# Fitting a nanobody to a YugN-like protein

How do you grip a surface that mixes charged side chains and exposed backbone with small hydrophobic patches? Polar groups give up water when buried, so they need hydrogen-bond partners, while their nonpolar neighbours need a close fit. That is our problem at this site on a YugN-like family protein from Allobacillus.

Here is the target: MKIENKNFDGTVIHQEPLTHIMEKNGFVLGSQWDYERMTFDYKMNSTLKNVTYYLRVAGEAIEGDVDFKSAVIRLKEPYLGTHYYPHGVEYGEDEEYPQQILDKVDRVVKKLGEDLQKYKENNQ

And here is the starting nanobody: QVQLVESGGGLVQAGGSLRLSCTASGRSISRAEVAWFRQAPGKEREFLATVSPNWIYTYYMDSVKGRFTISRDKGKNTVYLQMDSLKPEDTAVYYCTALYNGGGPKIYWGQGTQVTVSS

This is the structural model for those sequences.
Amino acid sequence: MKIENKNFDGTVIHQEPLTHIMEKNGFVLGSQWDYERMTFDYKMNSTLKNVTYYLRVAGEAIEGDVDFKSAVIRLKEPYLGTHYYPHGVEYGEDEEYPQQILDKVDRVVKKLGEDLQKYKENNQ
Amino acid sequence: QVQLVESGGGLVQAGGSLRLSCTASGRSISRAEVAWFRQAPGKEREFLATVSPNWIYTYYMDSVKGRFTISRDKGKNTVYLQMDSLKPEDTAVYYCTALYNGGGPKIYWGQGTQVTVSS
Repeated sequence: MKIENKNFDGTVIHQEPLTHIMEKNGFVLGSQWDYERMTFDYKMNSTLKNVTYYLRVAGEAIEGDVDFKSAVIRLKEPYLGTHYYPHGVEYGEDEEYPQQILDKVDRVVKKLGEDLQKYKENNQ
Repeated sequence: QVQLVESGGGLVQAGGSLRLSCTASGRSISRAEVAWFRQAPGKEREFLATVSPNWIYTYYMDSVKGRFTISRDKGKNTVYLQMDSLKPEDTAVYYCTALYNGGGPKIYWGQGTQVTVSS
């Protein structure tokens, strides 16, 4: 499920301030990375034992190298997915989410979007 | 077009100080995220520090934190890198960058200035 917010898709930022902003907002750098991509995950618990929800923010390096912490990252739209133990994360338009999760996602994305805007804003 | 010109490099003894300048023409530097990089011979380009366009947020790599300081002069469209307690391993070509978000993402690089720290 893609989450629309104007402060994400196409925003460019250096890797280090991006990482700081994401971690301040409760995101963790995902275990799968390479020199061209970064993925940050916000984990949300479920009342169901084998179900975990993830809000993901991905970005691609448009310059530099993620391994050397020199990258300029272009962000993509956040997306919400479900991890079904042991089957993995489901990402699809027909996934259903509890309203409590959708409300949490809205709050988290709004706050993170505001922090990204504050970082990049130029008060004219 | 935006042009960036670094200056203030040179030869300095270990423990000494230098102030690098990054002067922009064509566009205001205060609309960009400004970063400093360096590259030693045979090594990958290394990110050092950056400052947000509104100058509220600054970030330094651990290798330079406490020794290097970013500042600016808005009237001169110039960003500075004050480098204190210099070490031989700081020897490199130093670059500034300006990263703009408006009108699509654009990044500009200066030509670089040499810093040499003798022991």

Every structure and binding outcome here is a computed prediction, not a measurement. Numbering runs sequentially along each chain, without an antibody scheme. Each step makes several swaps in the best design so far, which we'll call the parent sequence.

## Step 1: E33Y, N54G, N101T

Under E33Y, N54G and N101T, predicted affinity for the target goes down sharply. All three original residues hydrogen-bond to target backbone: Glu33 in CDR1 to His14, Asn54 in CDR2 to Lys118, and Asn101 in CDR3 to Val12. The variant has no reliable placement, so we cannot tell which change matters. The parent sequence stands.

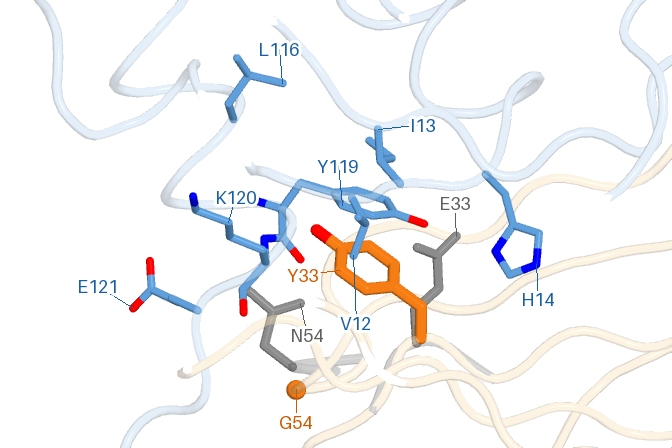
E33Y and N54G overlaid on the parent pose near target His14 and Tyr119, with old side chains gray, new ones orange and target residues blue. Only one of the repeated predictions is pictured each time, with dashes for its possible hydrogen bonds; the text follows the consensus of the predictions, so the two can differ.

## Step 2: S52N, N54G, I107S

The modelled interface after S52N, N54G and I107S is plausibly much more stable. In CDR2, Ser52 rests against target Tyr119; the longer asparagine also hydrogen-bonds to its backbone. Gly54 gives up the bond to target Lys118. In CDR3, Ser107 offers target Glu63 a hydrogen bond where isoleucine offered only hydrocarbon. Better polar pairing may explain the gain, though no swap is isolated. All three carry forward.

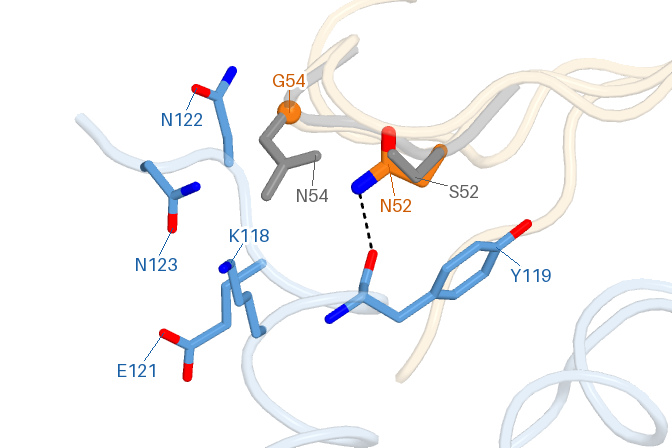
S52N and N54G beside target Lys118, Tyr119, Glu121 and Asn122.

## Step 3: N52V, Y59R, Y100E

Were the binder to take on N52V, Y59R and Y100E, the predicted result would be a large loss of binding. Valine's side chain cannot reproduce Asn52's bond to target Tyr119. Arginine replaces a CDR2 ring lying against target His20, and glutamate replaces a CDR3 ring grazing target Val12. Any of these could hurt, and no dependable structure settles it.

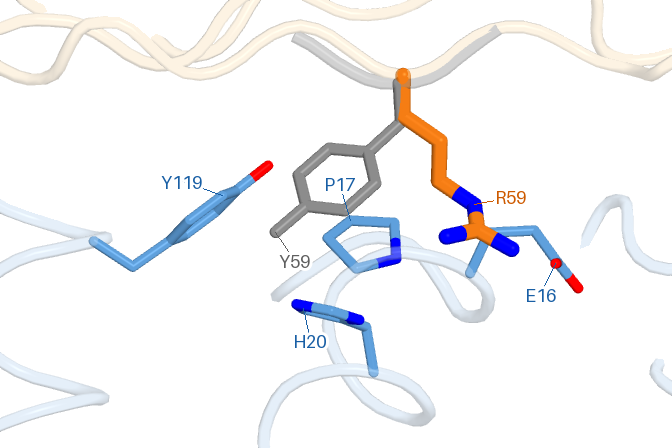
Y59R overlaid on the parent pose near target Glu16, Pro17 and His20.

## Step 4: N101T, P105A, K106E

Under N101T, P105A and K106E, all in CDR3, computed affinity falls steeply. Thr101 still touches target Val12, but loses asparagine's bond to that backbone and its contact with target Lys120. Ala105 gains packing against target Val12, position 106 stays out of steady contact, and framework Phe47 leaves target His14. Perhaps threonine's hydroxyl lacks the amide's reach. We keep the parent sequence.

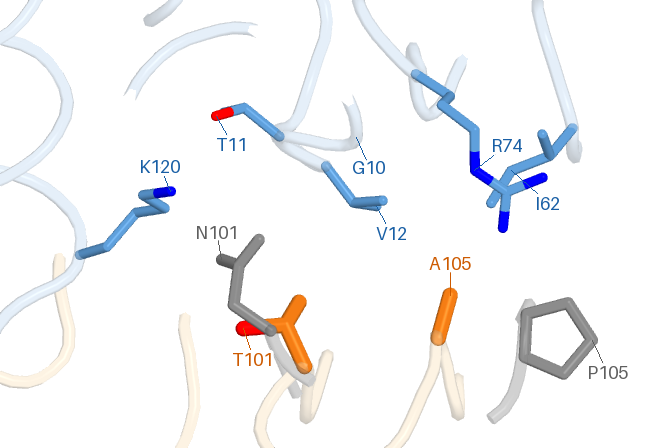
N101T and P105A with target Val12, Ile62, Arg74 and Lys120.

## Step 5: Y57L, L99I, Y100M

After Y57L, L99I and Y100M, the predicted interface is plausibly far less stable. In the parent sequence, CDR2's Tyr57 lies against target Lys118 and Tyr119, while CDR3's Leu99 nestles among target Val12, Ile13 and Val72. Neighbouring Tyr100 hardly makes contact. The replacements are all hydrophobic, so shape may be the trouble, but the variant's position is too uncertain to say.

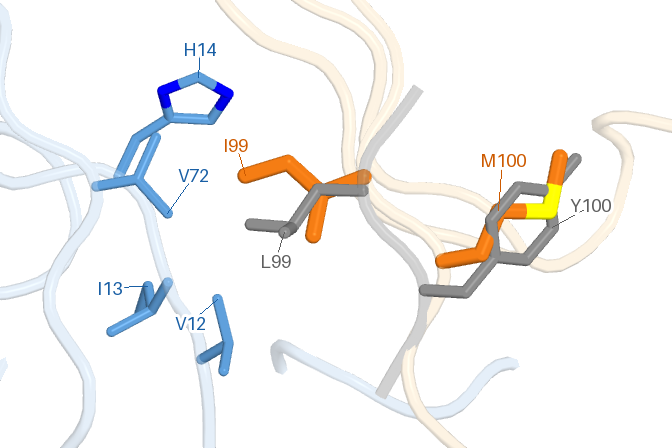
L99I and Y100M near target Val12, Ile13 and Val72.

## Step 6: Y57A, Y100E, K106S

Adopting Y57A, Y100E and K106S would bring a heavy loss of predicted binding. Alanine removes the ring that meets target Lys118 and Tyr119. The other swaps make CDR3 more negative at positions with little direct contact. Lost packing or an altered loop could be responsible; no trustworthy complex emerges to distinguish them.

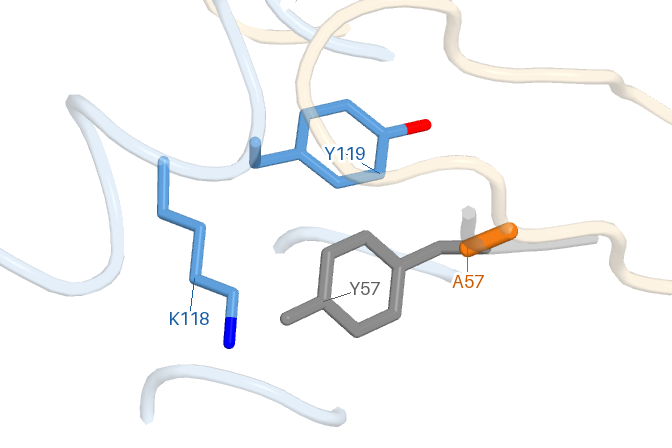
Y57A overlaid on the parent pose beside target Lys118 and Tyr119.

## Step 7: Y57F, L99V, N101H

Under Y57F, L99V and N101H, expected affinity drops a long way. These look like mild swaps: binder position 57 loses a hydroxyl, 99 shortens at the hydrophobic patch, and 101 trades an amide for a ring beside target Val12. Yet the variant cannot be placed with confidence. Chemical similarity may not preserve the geometry these contacts need.

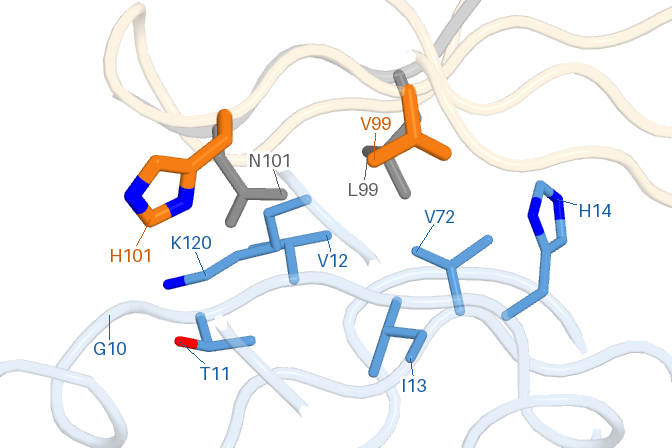
N101H and L99V with target Val12, Ile13, Val72 and Lys120.

## Step 8: S30N, G103D, P105V

The computed interface after S30N, G103D and P105V is plausibly more stable. Position 30 in CDR1 bonds to target Asn122 through its own backbone, both before and after. In CDR3, Asp103 finds no lasting partner, and Val105 only brushes target Ile62 and Arg74. These contacts do not explain the gain. All three swaps join the parent sequence.

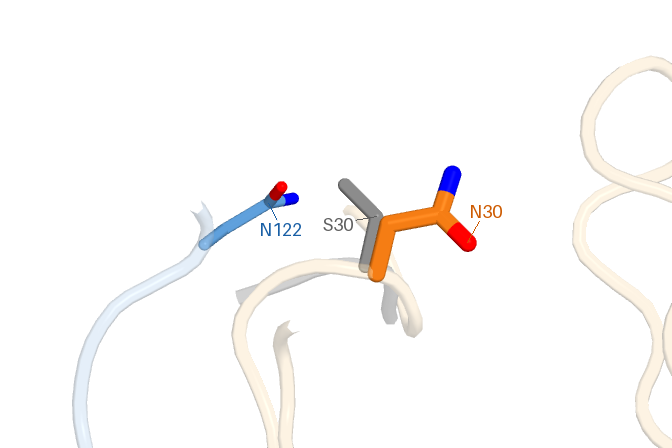
S30N beside target Asn122.

## Step 9: R31N, E33I, Y57V

Were the binder to take on R31N, E33I and Y57V, we would expect a large loss of binding. Binder Glu33 packs against target His14 and Tyr119, hydrogen-bonding to the former's backbone and the latter's side chain. Isoleucine makes neither bond and merely skims target Val12 and His14. Asn31 loses a faint contact with target Asn122, while Val57 still reaches target Tyr119.

Elsewhere, contacts shuffle: binder Asn52 gains a bond to target Lys118, but binder Asn30 loses its bond and Leu99 leaves target Ile13. The missing carboxylate is a reasonable suspect. Nothing carries forward.

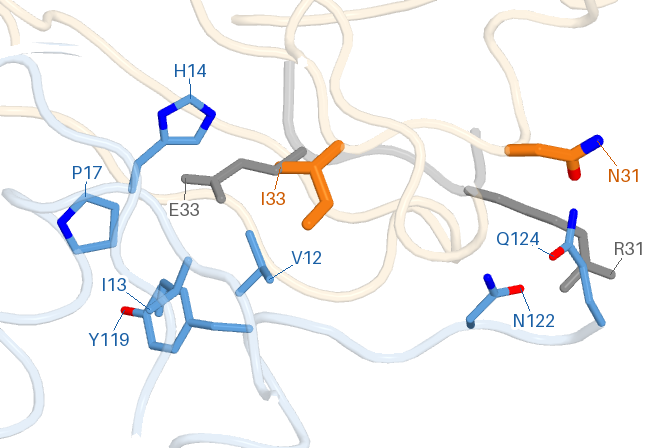
E33I and R31N near target His14, Tyr119 and Asn122.

## Step 10: S28T, R31N, Y57V

Under S28T, R31N and Y57V, predicted affinity goes down. CDR1 position 28 has no steady contact either way. Asn31 now packs against target Asn122, though Asn30's bond to that residue disappears. Binder Val57 touches target Tyr119, and binder Tyr59 joins it. Notice that this step shares two swaps with the previous one, keeps Glu33 and suffers less, which strengthens our suspicion of E33I.

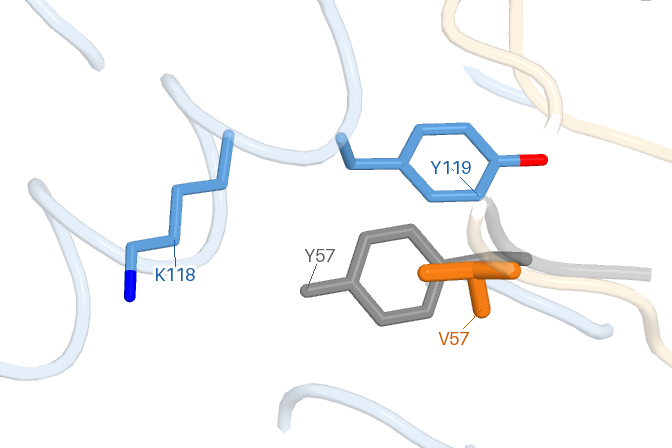
Y57V beside target Lys118 and Tyr119.

## Step 11: E33I, V34M, N101T

After E33I, V34M and N101T, the modelled interface is plausibly much less stable. Ile33 forfeits the bonds to target His14 and Tyr119, and Thr101 the bond to target Val12. Position 34 in CDR1 remains without steady contact. Despite some new contacts, the binder also loses bonds from Asn30, Asn52 and Gly54 to target Asn122, Tyr119 and Glu121, respectively. That suggests a polar network whose parts depend on one another.

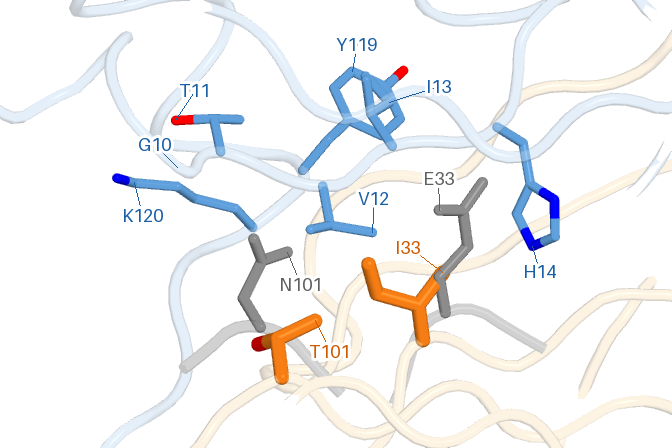
E33I and N101T with target Val12, His14, Tyr119 and Lys120.

## Step 12: R31N, V34M, Y57V

Taking on R31N, V34M and Y57V would mean a loss of computed binding. Asn31 gains a hydrogen bond to target Asn122, Met34 has no steady partner, and Val57 keeps contact with target Tyr119. The contacts offer no clear cause. Valine may cover the surface less well than tyrosine, but Y57V has come with R31N each time, so we cannot separate them.

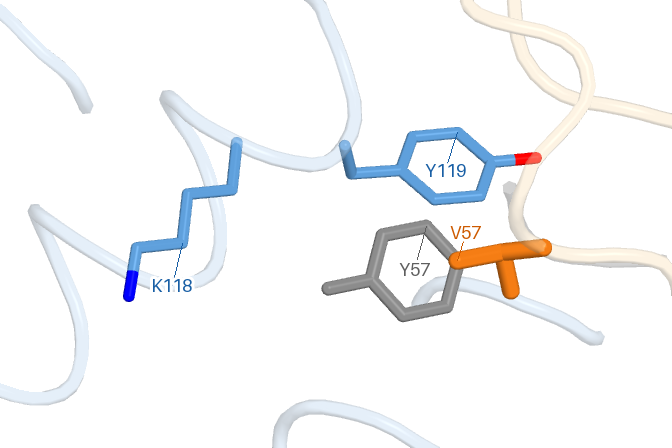
Y57V with target Lys118 and Tyr119.

## Step 13: N52L, L99V, G104R

Under N52L, L99V and G104R, modelled affinity goes down greatly. Leucine lacks the amide that binder Asn52 offers the backbone of target Tyr119, and Val99 has less reach toward the hydrophobic patch. In CDR3, Gly104 sits close to target Arg74, where another arginine might be repelled. These remain inferences, since the variant has no convincing bound arrangement.

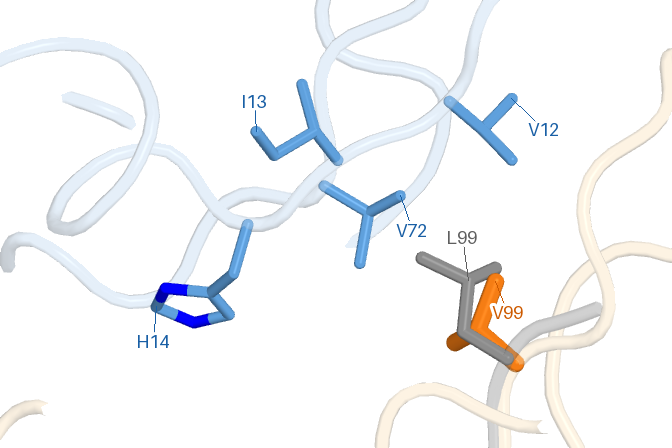
L99V overlaid on the parent pose near target Val12, Ile13 and Val72.

## Step 14: E33F, Y100R, S107N

The predicted interface after E33F, Y100R and S107N is plausibly far less stable. Phenylalanine cannot supply Glu33's bonds to target His14 and Tyr119. Arg100 adds charge near target Val12, and Asn107 replaces a serine that holds target Glu63 through both backbone and hydroxyl. The new contacts are unresolved, but disrupted hydrogen bonding would fit.

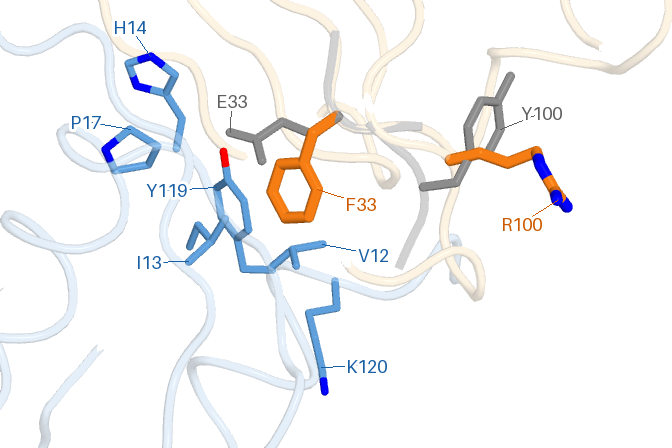
E33F and Y100R overlaid on the parent pose near target Val12, His14 and Tyr119.

## Step 15: R31K, P53K, K106N

Were the binder to accept R31K, P53K and K106N, the expected result would be a severe loss of binding. In the parent sequence, Arg31 only grazes target Asn122, CDR2's Pro53 sits against target Lys120 and Asn122, and Lys106 now lies against target Glu63. Losing proline's rigidity or a favorable charge could matter, though we have no reliable structure to check.

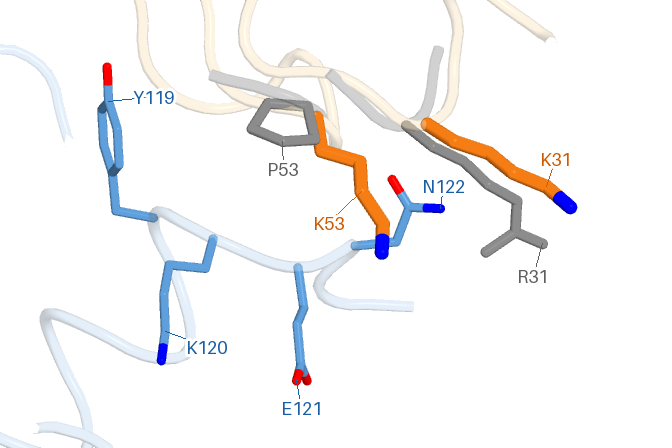
P53K and R31K near target Lys120 and Asn122.

## Step 16: N30E, L99F, N101R

Under N30E, L99F and N101R, predicted affinity falls sharply. Binder position 30 bonds to target Asn122 through backbone, which glutamate could in principle preserve. Phe99 and Arg101 both add bulk around target Val12, where leucine packs and asparagine hydrogen-bonds. Crowding is possible, but the variant's placement is uncertain. The parent sequence stays.

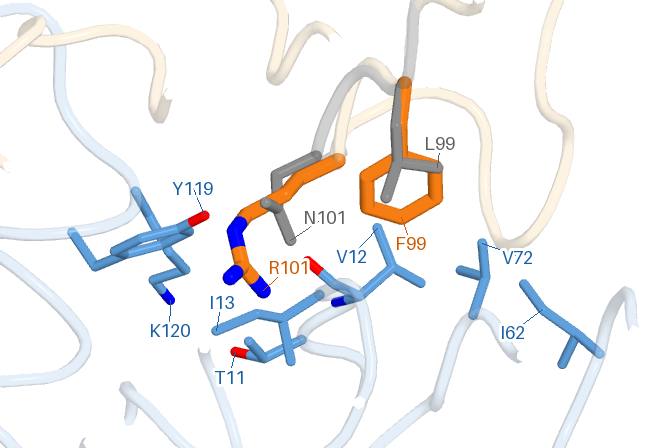
N101R and L99F overlaid on the parent pose near target Val12, Ile13, Val72 and Lys120.

## The design with S30N, S52N, N54G, G103D, P105V and I107S

Our best design comes from step 8 and includes the swaps from step 2. It is predicted to bind far better than the starting nanobody, with moderate confidence in the modelled interface.

Here is its sequence: QVQLVESGGGLVQAGGSLRLSCTASGRSINRAEVAWFRQAPGKEREFLATVNPGWIYTYYMDSVKGRFTISRDKGKNTVYLQMDSLKPEDTAVYYCTALYNGDGVKSYWGQGTQVTVSS

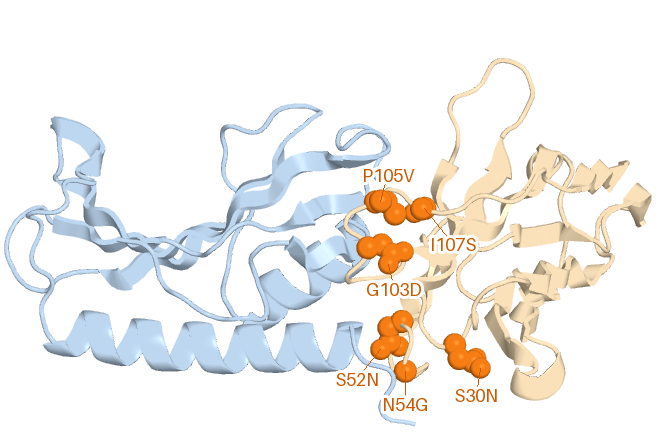
The final complex, with the target pale blue, the binder pale orange and side chains that differ from the start as orange spheres.

So what does this target want? The predictions favor well-placed polar groups, especially ones that reach its backbone: binder Glu33 for target His14 and the side chain of Tyr119, Asn52 for the backbone of target Tyr119, and Asn101 for target Val12. The favored design also has a small hydroxyl side chain at 107, joining binder Lys106 and Trp109 around target Glu63, and glycine at 54, whose backbone bonds to target Glu121 and Gln124.

For packing, the predictions favor leucine at 99 against target Val12, Ile13 and Val72, tyrosine at 57 against target Tyr119, and proline at 53 against target Lys120 and Asn122. The framework takes part too, with Phe37 meeting target Ser70 and Phe47 meeting target His14 and Glu16, although no step varies it.

Because the swaps come in groups, each preference is an inference. With that caution, the predictions argue against hydrophobic or aromatic replacements at 33, aliphatic ones at 52, trimming Tyr57, reshaping Leu99 or giving up the amide at 101.